# Tuning a nanobody against a Nocardiopsis monooxygenase family protein

The target is an antibiotic biosynthesis monooxygenase family protein from Nocardiopsis, or possibly one domain of it. The binding site spans helices, beta strands and nearby loops.

Target sequence: MLTLIITFTVTGDPDAFVEAQSAVIAHASGFPGFGGSQLHRSLTDPNTYVEVVEWADADAHRAAVADPDFRLRLGEMARHVTASSDRFEPIGAH

The binder is a nanobody (VHH) of 114 residues, starting as: DVQLQESGGGLVQAGGSLRLSCAASGSILSFFYMGWWRQAPGKEREFVARILNDGSTYLADSVKGRFTISIDSAENTLALQMNRLKPEDTAVYYCFAINELFYWGQGTQVTVSS

Predicted starting complex, target first:
């Protein structure tokens, strides 16, 4: 299981960002190993969002990002935000 | 992991030129999207320019005709050539790149005096 955590800071219209991000996730959901996504909006900064995305493994994520249409949608979303991200693995269960 | 580092900023007179570089710890050609953003004091970061791995470019209207974005494969860098600089171009300039993750550099200061 691979977990992506992405922090977005919107640099313009938040609705345009949410629409573009929704298009990225809709496209991602058609790839093998996609495990779902949850987008969160900050309660204290209306321009800050956090997305948690699950992939079966690093190979599944890498294969999806290699797709030209996926890359196109990532590039379009990136026009609306500054973003930072990292990869995580689950280390605890309850 | 991958690190991006900007260089080439400084103080320049209006009408002058600067060339910014962004070096990557890995191959710059591993990114499918590379670009420059800038942030002036008290303002949001704004898009400046980007280049895709197919060589296609896009520049913000405010810099079209003055700035050029390119990849230097031999030096393993992303470059931003900034000509006919204006005081309004004063900002911290950030390198940005995408492969599997999103990467930012630490920024380099550009100051254009009138």
């Amino acid at each position: 299981m691979l977990t992506l955590i992405i922090t977005f800071t919107v640099t313009g219209d938040p609705d345009a960002f949410v629409e573009a991000q929704s298009a990225v996730i809709a496209h991602a959901s058609g790839f093998p190993g996609f495990g779902g996504s949850q987008l969160h909006r900050s309660l204290t900064d209306p321009n800050t969002y956090v997305e948690v995305v699950e992939w079966a493994d690093a190979d599944a994520h890498r294969a999806a990002v290699a797709d030209p249409d996926f890359r196109l949608r990532l590039g379009e979303m990136a026009r609306h935000v500054t973003a930072s991200s990292d990869r995580f693995e689950p280390i605890g269960a309850h | 992991d991958v690190q991006l580092q900007e260089s080439g900023g400084g103080l320049v007179q209006a009408g002058g030129s600067l060339r910014l570089s962004c070096a990557a710890s890995g191959s710059i050609l591993s990114f499918f999207y590379m670009g420059w953003w800038r942030q002036a004091p008290g303002k949001e970061r704004e898009f400046v320019a980007r280049i895709l791995n197919d060589g296609s470019t896009y520049l913000a209207d405010s810099v079209k005709g003055r700035f050029t974005i390119s990849i230097d494969s031999a030096e393993n860098t992303l470059a931003l050539q900034m000509n006919r600089l204006k005081p309004e171009d004063t900002a911290v300039y950030y390198c940005f790149a995408i492969n599997e993750l999103f990467y930012w550099g630490q920024g380099t200061q550009v100051t254009v005096s009138s």

Numbering runs sequentially along each chain and follows no antibody scheme. All structures here are modelled, so read every effect on binding as a prediction, not a measurement.

At the start, the binder's CDR1 loop lies against the target's helices, CDR3 reaches across helix and strand, and framework residues gather around target Thr82. Each variant is made from the best design so far, the incumbent, and compared with it.

## 1. F102S

Q: Binder Phe102, in CDR3, rests against target Ile6 and Ala83, and its backbone hydrogen-bonds to Ser85. Does F102S make a better or a worse binder?

A: A far worse one, by prediction. The variant has no reliable placement on the target. Serine can make the same backbone bond, so the missing ring is the likely cause.

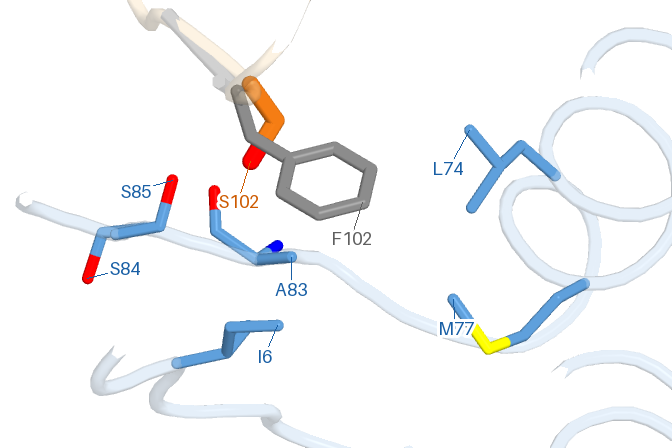
F102S laid onto the earlier design's pose, with the old side chain gray, the new one orange, and target residues including Ile6, Ala83 and Ser85 blue. Throughout, dashed lines are the polar contacts of just the one model drawn; only those that persist from model to model count as bonds in the text.

## 2. E100Y

Q: Binder Glu100, in CDR3, forms salt bridges with target Arg62 and Arg87. In what direction, if any, would E100Y move binding?

A: Sharply downward, in the prediction. No convincing bound arrangement emerges. Tyrosine is bulkier and uncharged, which probably makes it a poor partner for two positive arginines.

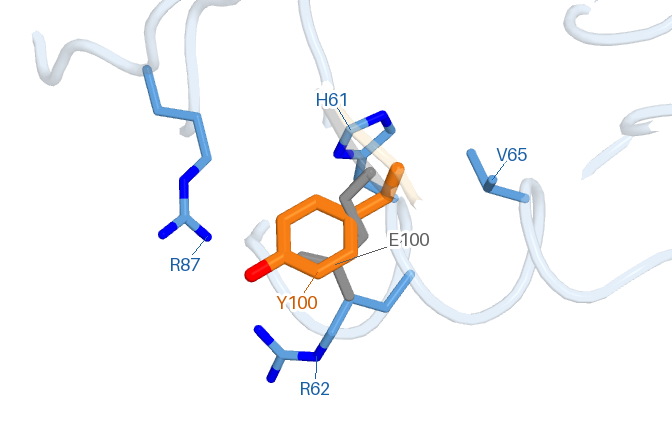
E100Y beside target His61, Arg62, Val65 and Arg87.

## 3. Y58E

Q: Binder Tyr58, in CDR2, only grazes target Arg79. After Y58E, how well does the nanobody bind?

A: Probably better than before, and this variant becomes the incumbent. Glu58 forms a salt bridge with Arg79. The gain plausibly comes from turning a marginal contact into a pairing of opposite charges.

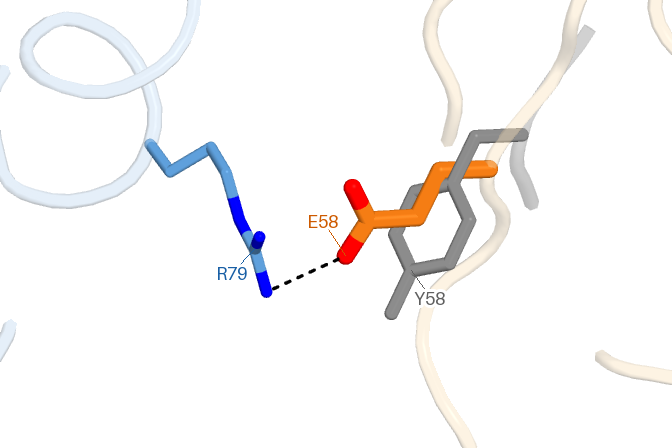
Y58E beside target Arg79.

## 4. D54S

Q: Binder Asp54, in CDR2, has no lasting contact with the target. Is the D54S variant a stronger binder?

A: No, it is expected to bind about as well, and the incumbent stays. Ser54 makes no lasting contact either, suggesting that this unpaired charge contributes little.

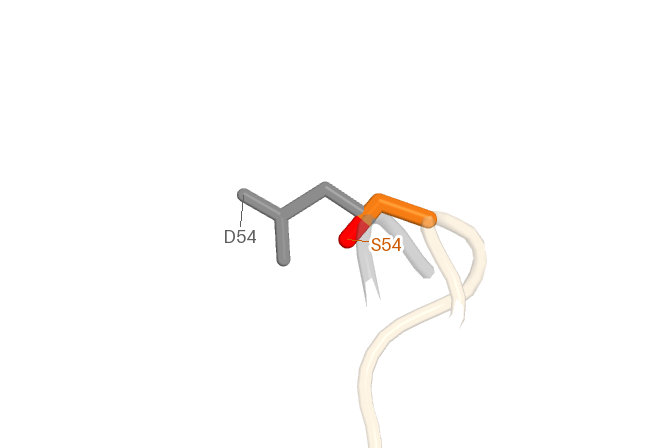
D54S, with no target residue near enough to draw.

## 5. F32L

Q: Binder Phe32, in CDR1, lies against Arg71 and Leu74 on a target helix. Does F32L improve or worsen binding?

A: It greatly worsens predicted binding, and the nanobody's position becomes uncertain. Leucine is also hydrophobic, so this patch seems to need something more specific, perhaps the reach and flat face of the ring.

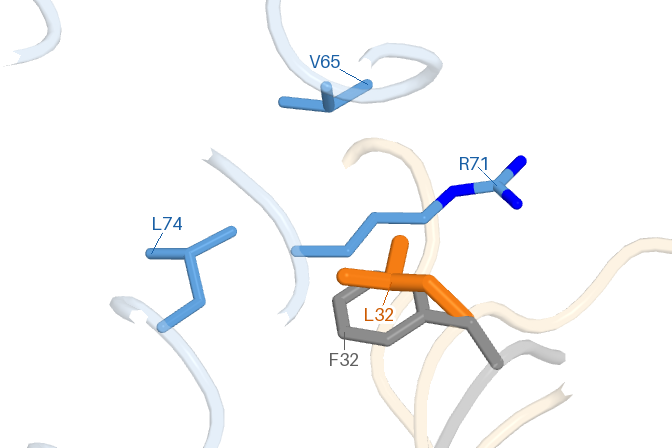
F32L beside target Val65, Arg71 and Leu74.

## 6. N53D and S56D

Q: In the binder's CDR2, Asn53 brushes target Arg71, while Ser56 has no regular partner. What verdict do N53D and S56D earn together?

A: Favourable; computed binding goes up, and both are carried forward. Asp53 forms a salt bridge with Arg71, Asp56 remains unpartnered, and binder Trp37 loses contact with target Val81. The bridge is a tempting explanation, but this variant cannot separate the two mutations.

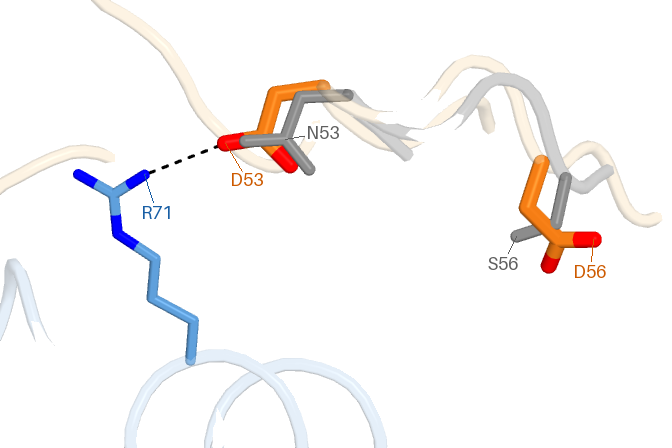
N53D and S56D, shown with target Arg71.

## 7. N99S

Q: Binder Asn99, in CDR3, makes only glancing contact with target Val65. Does N99S give a better or a worse binder?

A: A better binder, as modelled, and the mutation is kept. Ser99 touches Val65 just as lightly, so the contacts do not explain the gain.

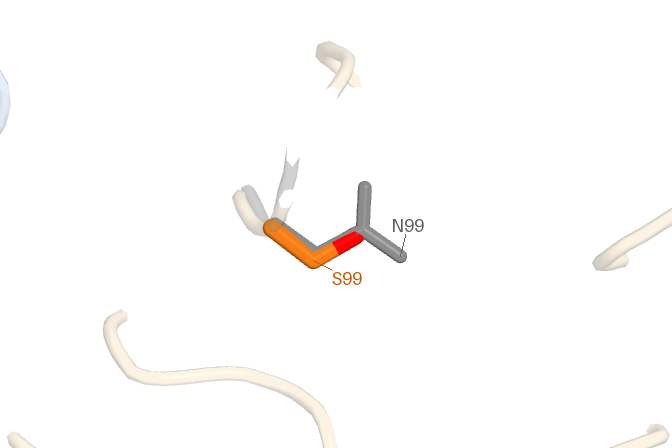
N99S, with no target residue close enough to show.

## 8. E58S

Q: Binder Glu58 holds its salt bridge with target Arg79. Which way, if any, would E58S move binding?

A: Downward, by prediction, so Glu58 stays. The short, neutral serine has no consistent contact with the target. Glutamate now outperforms both a larger and a smaller uncharged residue, which points to charge as the useful feature.

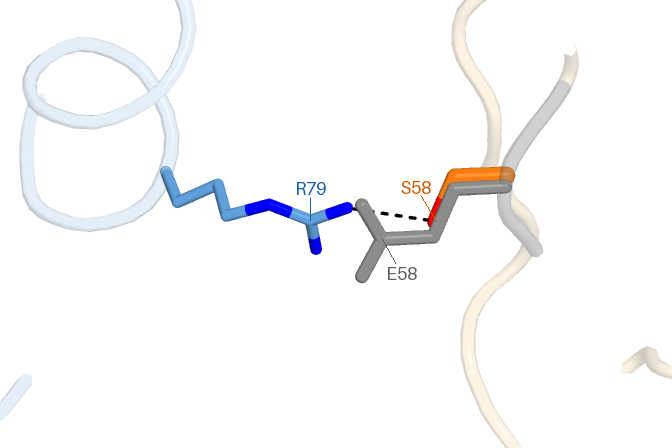
E58S beside target Arg79.

## 9. Y33K and L101Y

Q: Binder Tyr33, in CDR1, covers target Gly75, while binder Leu101, in CDR3, lies along target Ser85, Asp86 and Arg87. After Y33K and L101Y, how well does it bind?

A: Probably far less well than before. The model settles on no dependable complex. Lysine may be unwelcome near an arginine-bearing helix, or tyrosine may crowd the strand, but neither mutation can be singled out.

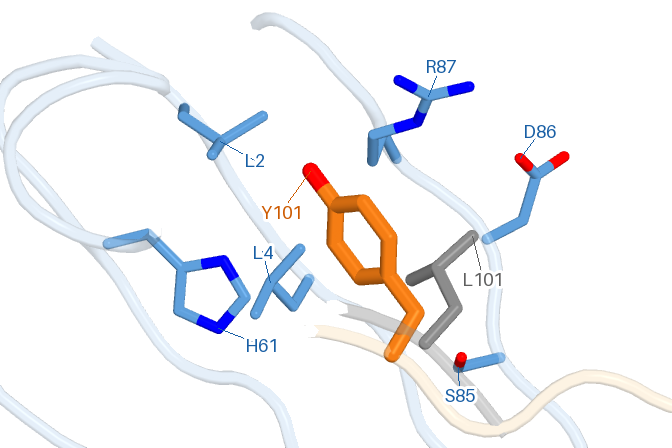
L101Y among target residues including Leu4, His61, Ser85, Asp86 and Arg87.

## 10. F96I

Q: In the incumbent, CDR3 residue Phe96 only skims target Ala78 and Ala83. Is the F96I variant a stronger binder?

A: Yes, it is predicted to be stronger, and it becomes the incumbent. Ile96 itself has no persistent target contact, but the framework contacts shift. Binder Trp37 now meets target Arg79, and binder Glu44 hydrogen-bonds to target Thr11 and the backbone of Gly12. Binder Trp104 loses its hydrogen bond to the backbone of target Ala83. The smaller side chain may let the framework settle more comfortably.

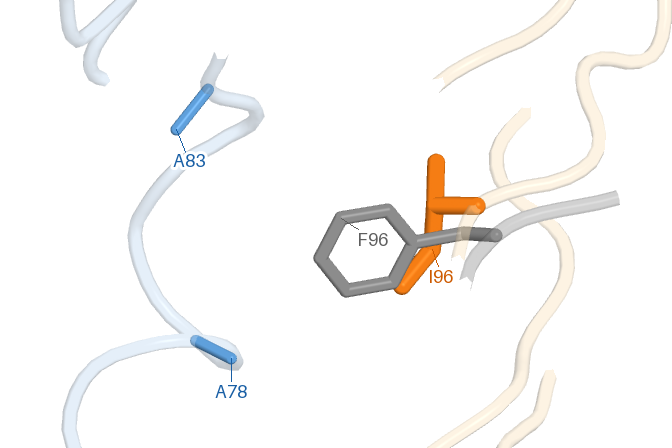
F96I beside target Ala78 and Ala83.

## 11. D53G

Q: Binder Asp53 forms a salt bridge with target Arg71. Does D53G improve or worsen binding?

A: Neither; the prediction looks neutral, and Asp53 stays. Glycine loses the bridge, while binder Phe102 gains a backbone-to-backbone hydrogen bond with target Ser85. Either the bridge is worth little or the new bond offsets its loss, another reason not to credit Asp53 alone for variant 6.

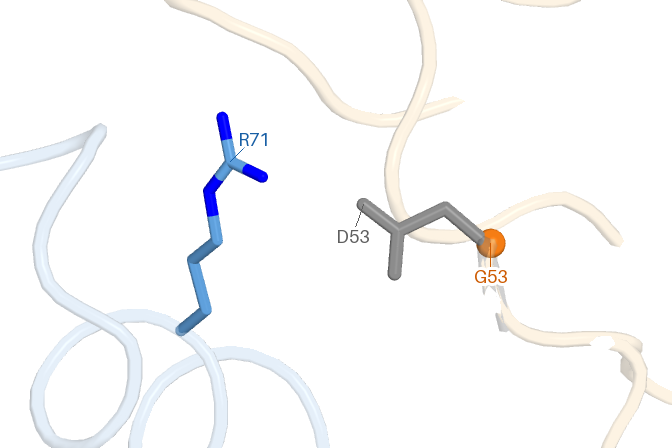
D53G beside target Arg71.

## 12. F102Y

Q: Binder Phe102 now nestles against target Ile6, Met77, Ala83 and Ser84, with its backbone bonded to Ser85. What is the verdict on F102Y?

A: Neutral; computed binding is flat, and the incumbent stands. Tyr102 keeps these contacts except the one with Ser84. Set beside the serine result, this suggests that the ring matters and an added hydroxyl is tolerated.

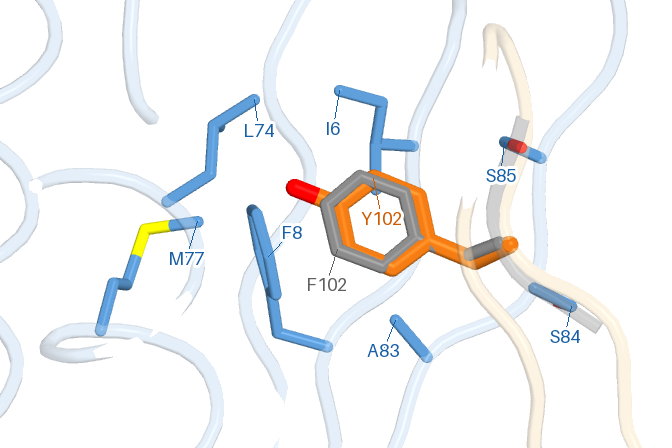
F102Y among target residues including Ile6, Met77, Ala83, Ser84 and Ser85.

## 13. S99E

Q: Binder Ser99 sits just within reach of target Val65. Would S99E make the binder better or worse?

A: Worse, according to the model, so Ser99 remains. Glu99 still only grazes Val65 and gains no salt bridge, while binder Phe102 loses contact with target Ser84. The longer, charged side chain may disturb how CDR3 sits.

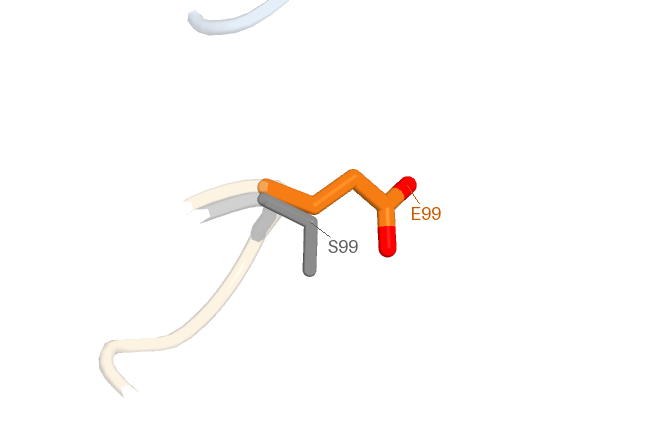
S99E, with no target residue within drawing distance.

## 14. F32P and L101F

Q: Binder Phe32 leans on target Arg71 and Leu74, and binder Leu101 on target Ser85, Asp86 and Arg87. In what direction, if any, would F32P with L101F move binding?

A: Steeply downward, as predicted, with no trustworthy bound position. Proline removes the aromatic ring and restricts the backbone, while phenylalanine adds bulk against the strand. Either or both could be responsible.

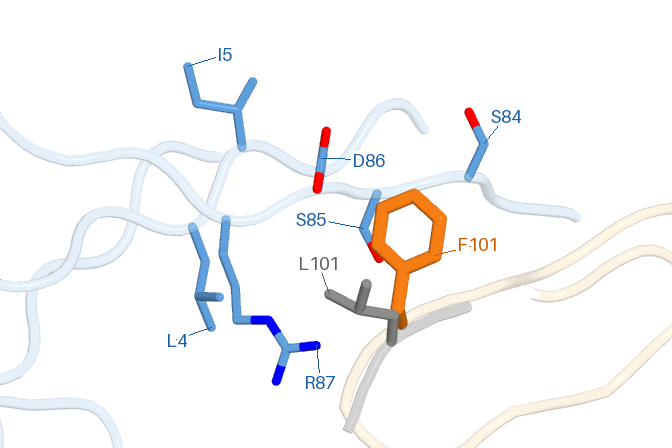
L101F laid onto the earlier design's pose, near target residues including Leu4, Ser85, Asp86 and Arg87.

## 15. F32Y

Q: F32Y adds a hydroxyl to the binder ring that contacts target Arg71 and Leu74. How well does this variant bind?

A: Probably far less well than the incumbent. Its placement is too uncertain to read contacts from. The hydroxyl may lack room or a hydrogen-bonding partner here, although position 102 accepts the same swap.

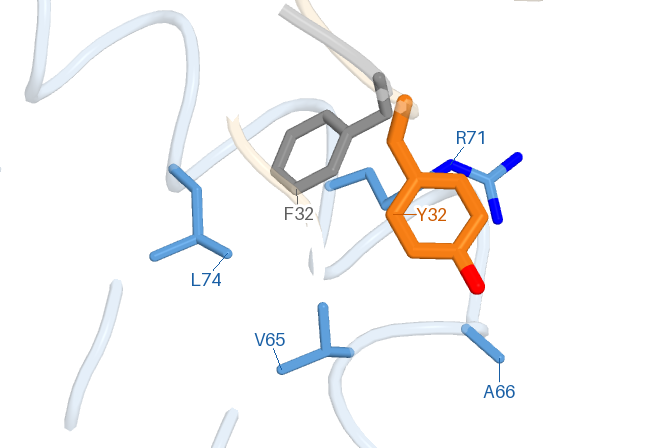
F32Y beside target Val65, Ala66, Arg71 and Leu74.

## 16. F32L

Q: The incumbent has changed since variant 5, though its Phe32 still rests on target Arg71 and Leu74. Is F32L a stronger binder in this setting?

A: No, it is predicted to be much weaker, again without a well-defined complex. The gains elsewhere apparently cannot make up for losing the ring.

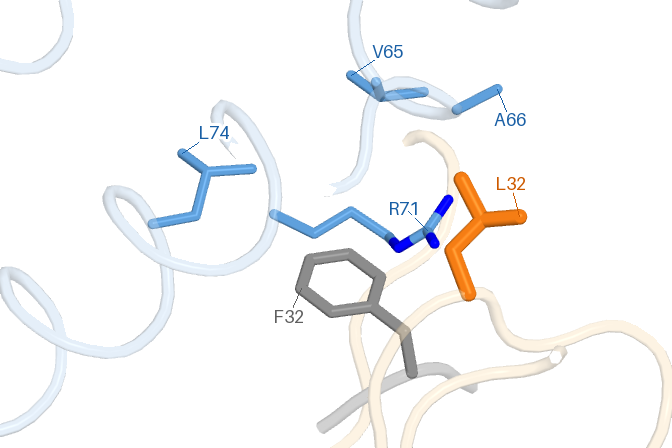
F32L beside target Val65, Ala66, Arg71 and Leu74.

## The resulting design

The best design is variant 10, which carries N53D, S56D, Y58E, F96I and N99S. Its predicted binding is far better than the starting design's, and its interface is modelled with confidence.

Final sequence: DVQLQESGGGLVQAGGSLRLSCAASGSILSFFYMGWWRQAPGKEREFVARILDDGDTELADSVKGRFTISIDSAENTLALQMNRLKPEDTAVYYCIAISELFYWGQGTQVTVSS

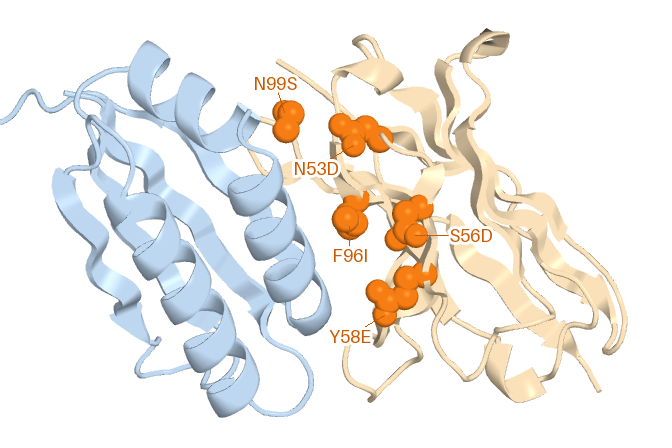
The whole final complex, with the target pale blue, the binder pale orange, and side chains that differ from the start as orange spheres.

## What this target wants from a binder

The predictions favor two aromatic anchors. Binder position 32, against target Arg71 and Leu74, wants phenylalanine. Position 102, against target Ile6, Met77 and Ala83, takes phenylalanine or tyrosine.

They also favor well-placed acidic side chains: binder Glu100 with target Arg62 and Arg87, and binder Glu58 with target Arg79. Negative charge does not help everywhere. The binder can give up Asp53 or Asp54 with little predicted change, and position 99 does better with small, neutral serine than with glutamate or asparagine.

Isoleucine is preferred to phenylalanine at binder position 96, possibly through its effect on the framework. There, Trp37, Glu44, Arg45, Phe47 and Trp104 meet the target around Thr11, Arg79 and Thr82, though no variant tests them directly.

The changes to avoid, by these predictions, are leucine or tyrosine at 32, losing the ring at 102, and removing the charge at 58 or 100. Binder Tyr33 and Leu101 are sensible to keep, but they change only in double mutations, so their individual importance remains open.